Q: The target is a RelE/ParE family toxin of a type II toxin-antitoxin system from Pseudomonadota: MVLTLIKAPQAEADLIDIWLYVAEDQPVNADRLLDQLHEAAHLIAETPKMGVIRPSLGSDIRSFPVGNYILYYRIKSETLELVRVLSASRDVDSLNWWV

The starting binder is a nanobody: QVQLQESGGGLVQPGGSLRLSCAASGFTLSRRTMGWFRQAPGKEREFVAASISIINYTNYADSVKGRFTISTDNAKNTVYLQMNSLNSGDTAVYYCAAAKYIRLSAYRPSNYAYWGQGTQVTVSS

A model of the two together, with the target as the first chain:
């Protein structure tokens, strides 16, 4: 069963920030990157347990790497909630995951 | 849920002007690629104009450059199409559209996930 993908407001903001950052120099590459990130999120919605469990970040948080970025998500009953999309170098333990 | 509602269409004489409005709900339009398309009877839906408000980007089909202007009112979450110097070739149903997410490539209908129901513009002598 394929879960319905939902993007949390902060994940939407993360994706916009990534696009803006890349589009400054490489607009075509920015479009491609967002396509890749969204394609990965949809693939995760088909196989939600493929990401790595991240207990230190909170209950039910999982992560999945895509290039230099990591998708952070939760599995809910009929939805896959994309919570954050961050650079792989980001210190995620300092962020607030309780929403 | 995302909804788009066009308004402002009607009957106008050649050389006249109209302003179309597209009110958006369920998302913040300033952070998405927004487009206007049109479809005349018996023809495929064609690109008219697109904007990305957050970066002040606009793009126009060659057939409307200099006559049409796309703009946004972010406080009202509304995109506009000001149409001047109208001619019979502009007669069509005009559609407002929003992309799934921000992108620069904006001229294909397949880049857009959400569509309004359309508003008729008729230019008659």
């Amino acid at each position: 069963m394929v879960l319905t993908l939902i993007k949390a407001p902060q994940a939407e903001a993360d994706l916009i920030d990534i696009w803006l950052y890349v589009a400054e120099d490489q607009p075509v590459n920015a479009d491609r990157l967002l396509d890749q990130l969204h394609e990965a999120a949809h693939l995760i919605a088909e196989t939600p347990k493929m990401g790595v469990i991240r207990p230190s970040l909170g209950s039910d948080i999982r992560s999945f790497p895509v290039g230099n970025y990591i998708l952070y998500y939760r599995i809910k009953s009929e939805t896959l909630e994309l919570v954050r999309v961050l650079s792989a170098s980001r210190d995620v333990d300092s962020l607030n995951w309780w929403v | 849920q995302v909804q788009l509602q066009e308004s402002g269409g009607g009957l106008v004489q050649p050389g006249g002007s109209l302003r179309l409005s597209c009110a958006a709900s369920g998302f913040t339009l300033s952070r998405r690629t927004m487009g206007w398309f049109r479809q005349a009877p018996g023809k495929e839906r064609e690109f008219v104009a697109a904007s990305i408000s957050i970066i002040n980007y606009t793009n126009y089909a060659d057939s409307v450059k200099g006559r049409f202007t796309i703009s946004t009112d972010n406080a009202k979450n509304t995109v506009y199409l000001q149409m001047n110097s109208l001619n019979s070739g502009d007669t069509a149903v005009y559609y407002c559209a929003a992309a799934k997410y921000i992108r620069l490539s904006a001229y294909r209908p397949s880049n857009y996930a959400y569509w309004g129901q359309g508003t008729q513009v008729t230019v008659s002598s």

Where do they meet?

A: Mainly on the target's helices. With each chain numbered sequentially, the binder's CDR1 and CDR2 loops cover target I16, W19 and L20, while CDR3 reaches W19, D31, L34, D35 and H38. All structures and outcomes here are computed, not measured, and real binding may differ. Each variant is compared with its parent, the best design so far.

Q: Binder I52 rests against target W19. If I drop I52Y from the panel, do I miss a better binder?

A: No, predicted binding declines. The variant has no reliable placement on the target; tyrosine may be too bulky here.

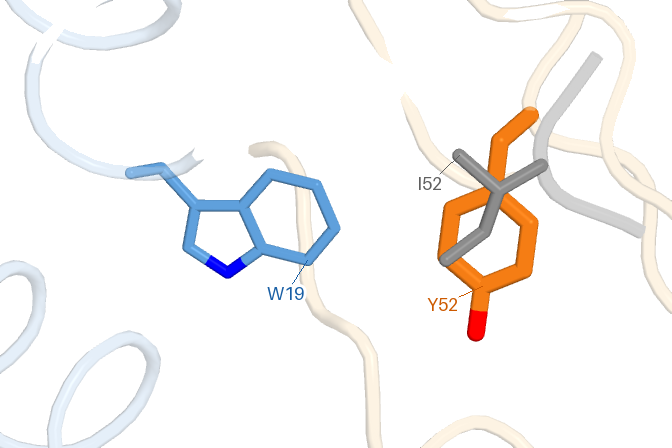
I52Y beside target W19, with the old side chain gray, the new one orange and the target blue. Here and below, any dashes link polar atoms that lie close in one sampled model; the description keeps to bonds found in a majority of the models.

Q: I52A/R103K changes that same residue and the binder arginine that forms a salt bridge with target D35. Does affinity improve?

A: No, it is expected to drop, and the binding position is uncertain. Alanine offers less packing surface and lysine fewer hydrogen bond donors, so either could be responsible.

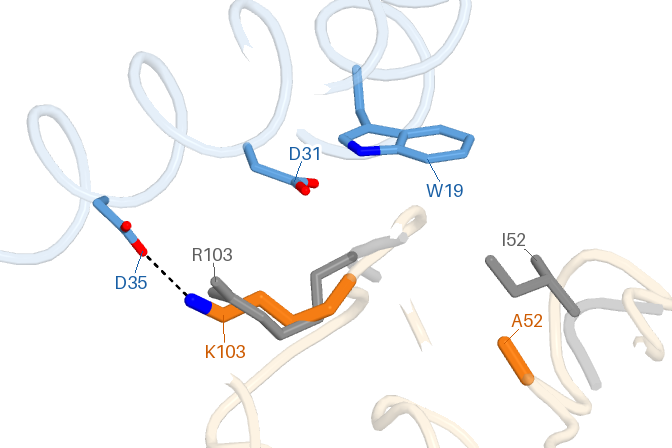
I52A/R103K with target W19, D31 and D35.

Q: Binder R32 has no consistent partner, while Y101 touches target L34 and H38 and hydrogen-bonds to D35. What does R32Y/Y101P do to affinity?

A: It sharply reduces predicted affinity, leaving no clear docking. Proline removes the aromatic ring and may distort CDR3, though its effect isn't separated from that of R32Y.

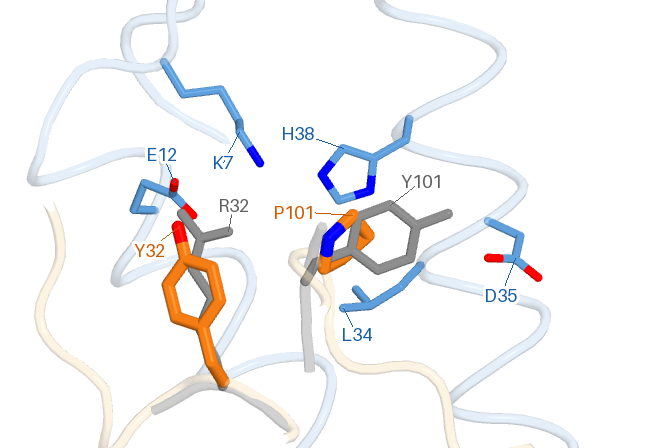
R32Y/Y101P with target K7, E12, L34, D35 and H38.

Q: Would binding be better or worse after R103M, which replaces the partner of target D35?

A: Worse, by prediction, with the contacts unresolved. Methionine is long and flexible but uncharged, so it cannot supply the salt bridge.

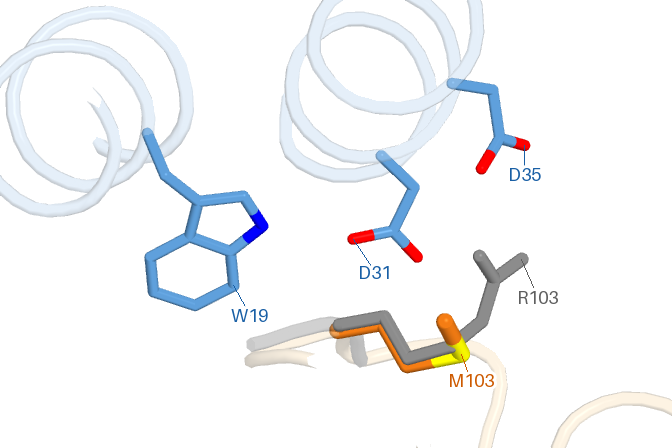
R103M with target W19, D31 and D35.

Q: Binder S105 makes a backbone hydrogen bond to target D31. Is S105A an improvement?

A: No, a predicted regression, with no dependable arrangement. Alanine could make the same backbone bond, so the contacts don't explain it.

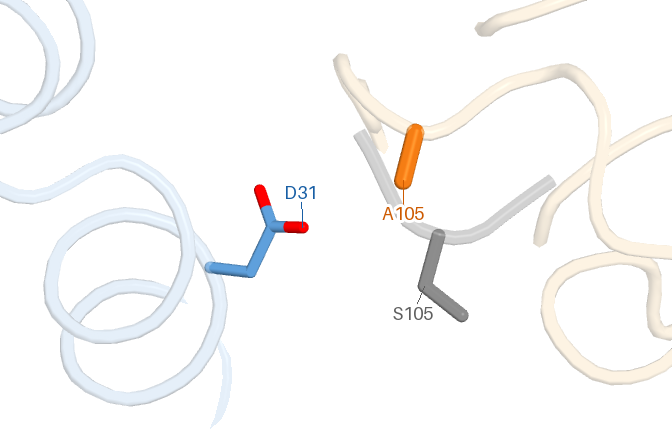
S105A beside target D31.

Q: Binder L104 also has a backbone bond to target D31. Would skipping L104E cost me a better binder?

A: No, computed binding falls steeply, and the nanobody finds no settled position. A negative charge so near D31 probably meets repulsion.

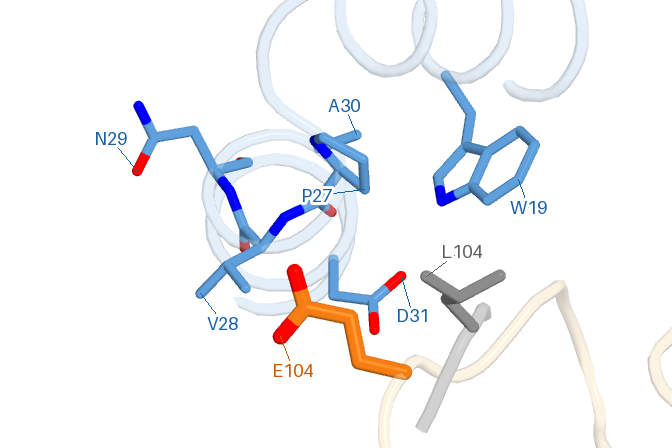
L104E with target W19 and P27 through D31.

Q: Binder I54 lies against target L20. Could you tell me whether I54R improves affinity?

A: Predicted affinity drops heavily, with no convincing fit. A long, charged side chain likely suits this hydrophobic patch poorly.

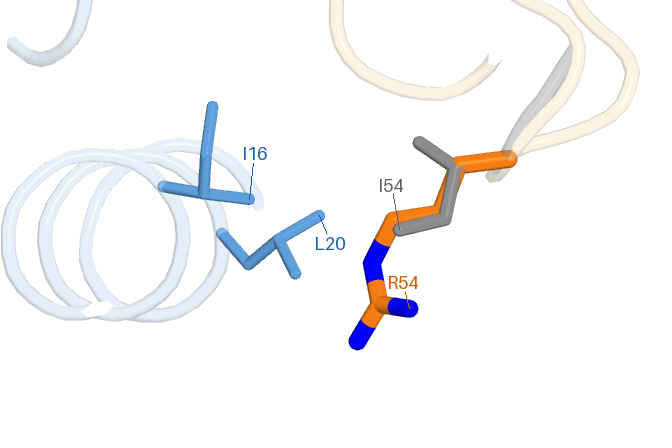
I54R with target I16 and L20.

Q: Binder I102 touches target W19. How does I102A affect affinity?

A: It lowers modelled affinity and leaves the placement doubtful. Alanine is probably too short to cover the tryptophan ring.

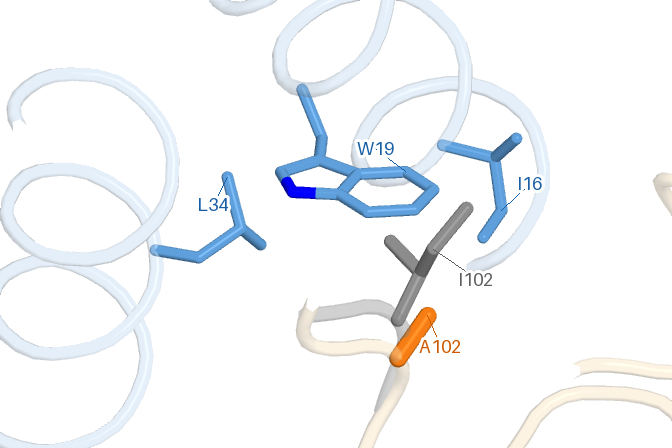
I102A with target I16, W19 and L34.

Q: Is binding better or worse after R32I, given that binder R32 has no regular contact?

A: Neither; it is expected to be similar. Isoleucine makes no lasting contact either, which may be why. The parent stays.

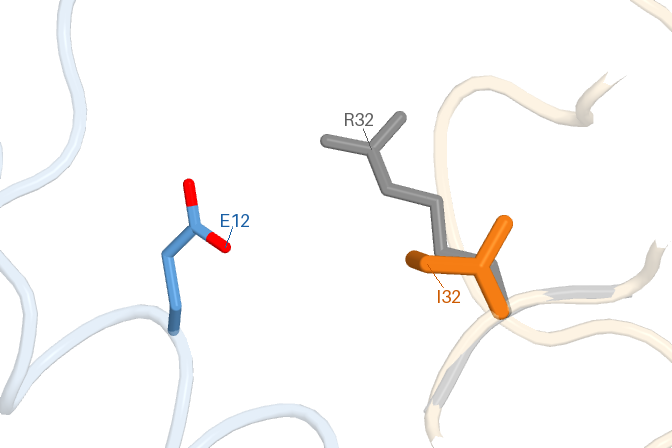
R32I near target E12.

Q: Does R103N, replacing the arginine paired with target D35, represent an improvement?

A: No, a large predicted regression, without a trustworthy complex. Asparagine is polar, but presumably lacks the necessary reach and charge.

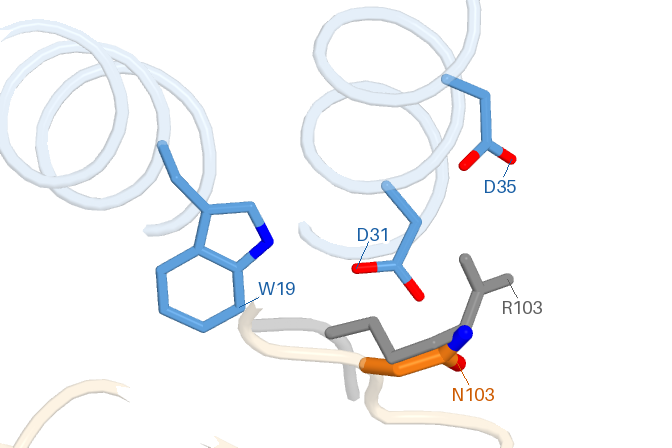
R103N with target W19, D31 and D35.

Q: Y101W replaces the tyrosine contacting target L34, D35 and H38. Would leaving it out mean missing a better binder?

A: Yes, it is predicted to bind better and becomes the parent. Tryptophan keeps the packing against L34 and H38 and the hydrogen bond to D35; its broader ring may cover that surface more fully.

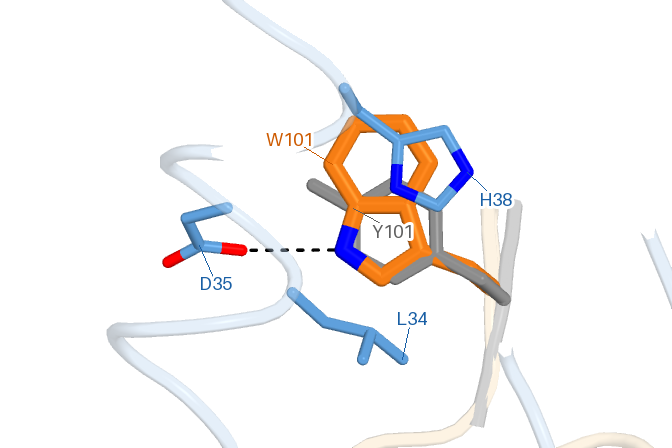
Y101W with target L34, D35 and H38.

Q: Does S105Y, at the serine with a backbone bond to target D31, improve affinity?

A: Yes, computed affinity improves, and it is carried forward. The bond remains, and the ring now rests on target P27 and V28. That added nonpolar contact, which alanine would hardly supply, likely explains the gain.

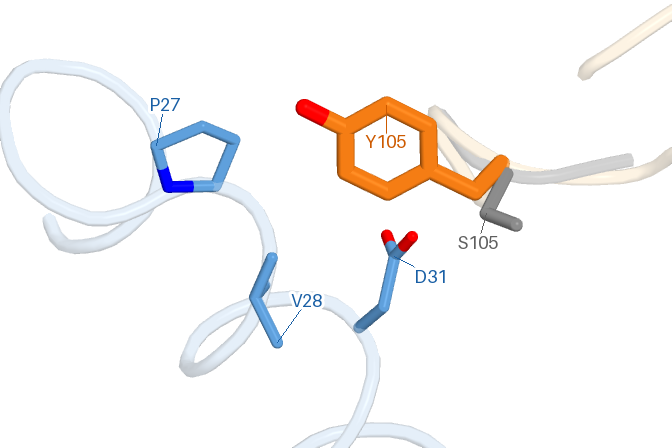
S105Y with target P27, V28 and D31.

Q: Binder R31 touches target I16, while W101 lies against L34, D35 and H38 and hydrogen-bonds to D35. What does R31T/W101Y do to affinity?

A: It raises predicted affinity, giving a new parent with tyrosine restored at 101. Both positions keep their partners, so the contacts offer no explanation. Tryptophan's earlier advantage makes it tempting to credit threonine, but no variant isolates R31T.

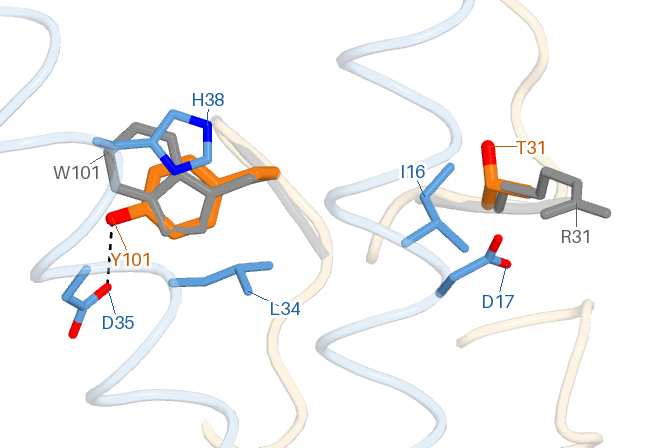
R31T/W101Y with target I16, D17, L34, D35 and H38.

Q: Binder Y101 now holds those contacts with target L34, D35 and H38. Would Y101I bind better or worse?

A: Far worse, in the prediction. Isoleucine keeps H38 but trades L34 and D35 for target E12, L15 and I16. Binder R32 gains a salt bridge to target E12 and binder K100 meets target H38, while binder I52 leaves target W19. Apparently the new contacts cannot make up for an aromatic side chain that hydrogen-bonds to D35.

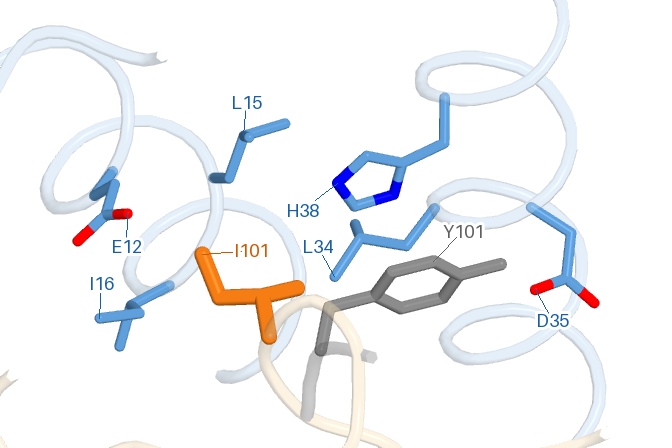
Y101I with target E12, L15, I16, L34, D35 and H38.

Q: Binder K100 only grazes target K7. Is K100E an improvement?

A: Yes, a predicted improvement, and it joins the parent. Glutamate makes a backbone hydrogen bond to target K7, nestles against H38 and H42, and hydrogen-bonds to H42. An acid plausibly suits these lysine and histidine neighbours better. Meanwhile, binder R32 forms a salt bridge with target E12 but approaches the similarly charged K7, and binder I52 loses target W19.

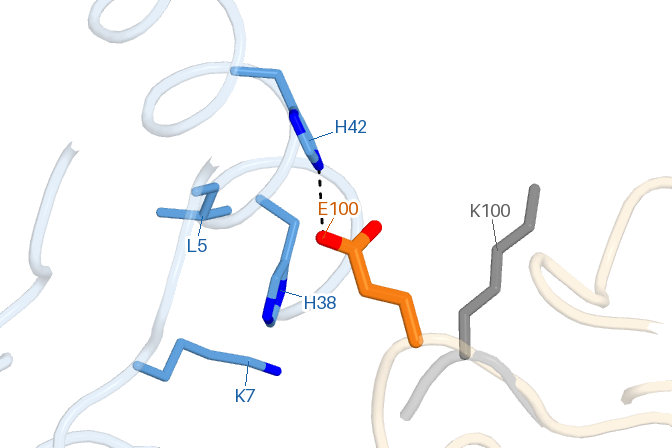
K100E with target L5, K7, H38 and H42.

Q: In this parent, binder R103 leans on target D31 and forms salt bridges with both D31 and D35. Would I miss a better binder by dropping R103P?

A: No, expected binding declines severely, with no well-defined complex. Proline removes the charge and may also bend the loop unfavorably.

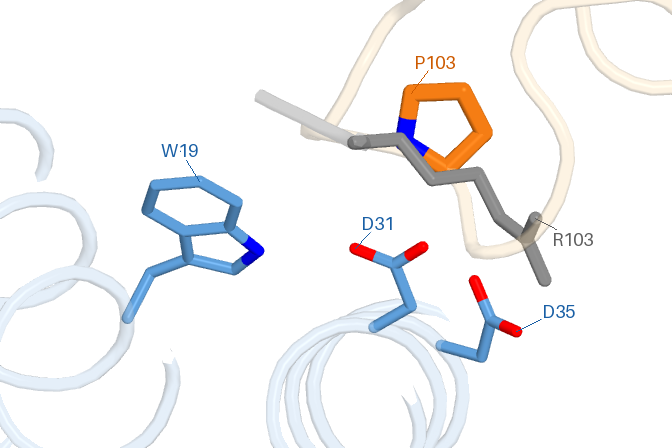
R103P with target W19, D31 and D35.

Q: Does R103Y, replacing the same link to target D31 and D35, improve affinity?

A: No, predicted affinity drops greatly, and the contacts cannot be assigned reliably. A neutral ring is probably a poor substitute for a positive charge between two aspartates.

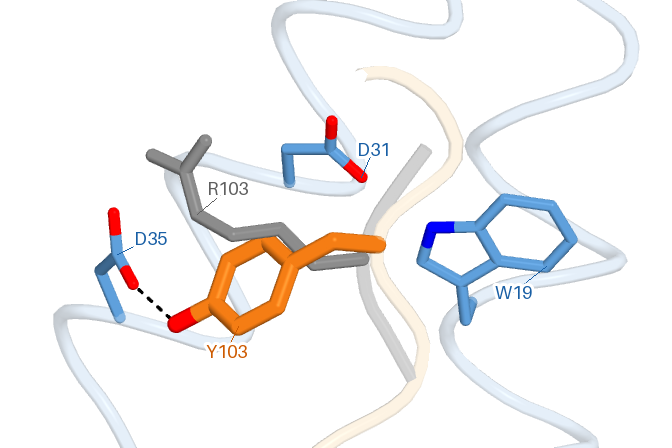
R103Y with target W19, D31 and D35.

Q: Which design comes out best overall?

A: The one carrying R31T/K100E/S105Y, predicted to bind far better than the start, with a confidently modelled interface: QVQLQESGGGLVQPGGSLRLSCAASGFTLSTRTMGWFRQAPGKEREFVAASISIINYTNYADSVKGRFTISTDNAKNTVYLQMNSLNSGDTAVYYCAAAEYIRLYAYRPSNYAYWGQGTQVTVSS

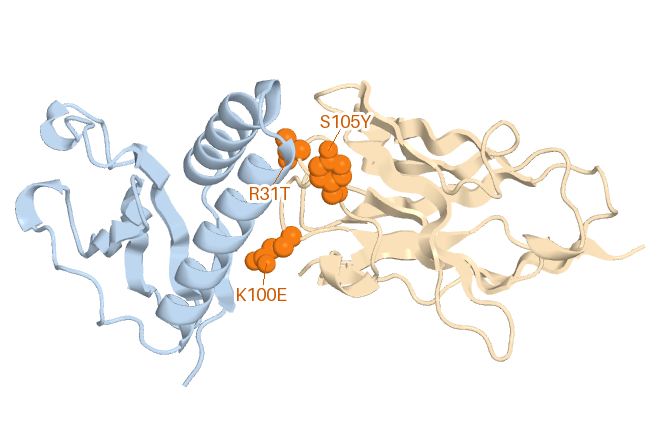
The final complex, with the target pale blue, the binder pale orange and the side chains changed by R31T/K100E/S105Y as orange spheres.

Q: So what does this target want from a binder?

A: The predictions favor an interface carried by CDR3. They favor arginine at binder 103, facing target D31 and D35, and an aromatic hydrogen bond donor, tyrosine or tryptophan, at 101 against target L34, D35 and H38. Glutamate at 100 suits target K7, H38 and H42. Leucine at 104 and tyrosine at 105 combine backbone bonds to target D31 with packing around P27.

Target W19 favors hydrophobic cover, supplied by binder I55, I102 and L104, while binder T31 sits on target I16. Isoleucine also looks worth keeping at binder 52 and 54, although neither is among the final contacts.

The predictions argue against neutral residues at 103, glutamate at 104, arginine at 54, tyrosine at 52, losing the aromatic ring at 101, and shrinking 102 or 105 to alanine.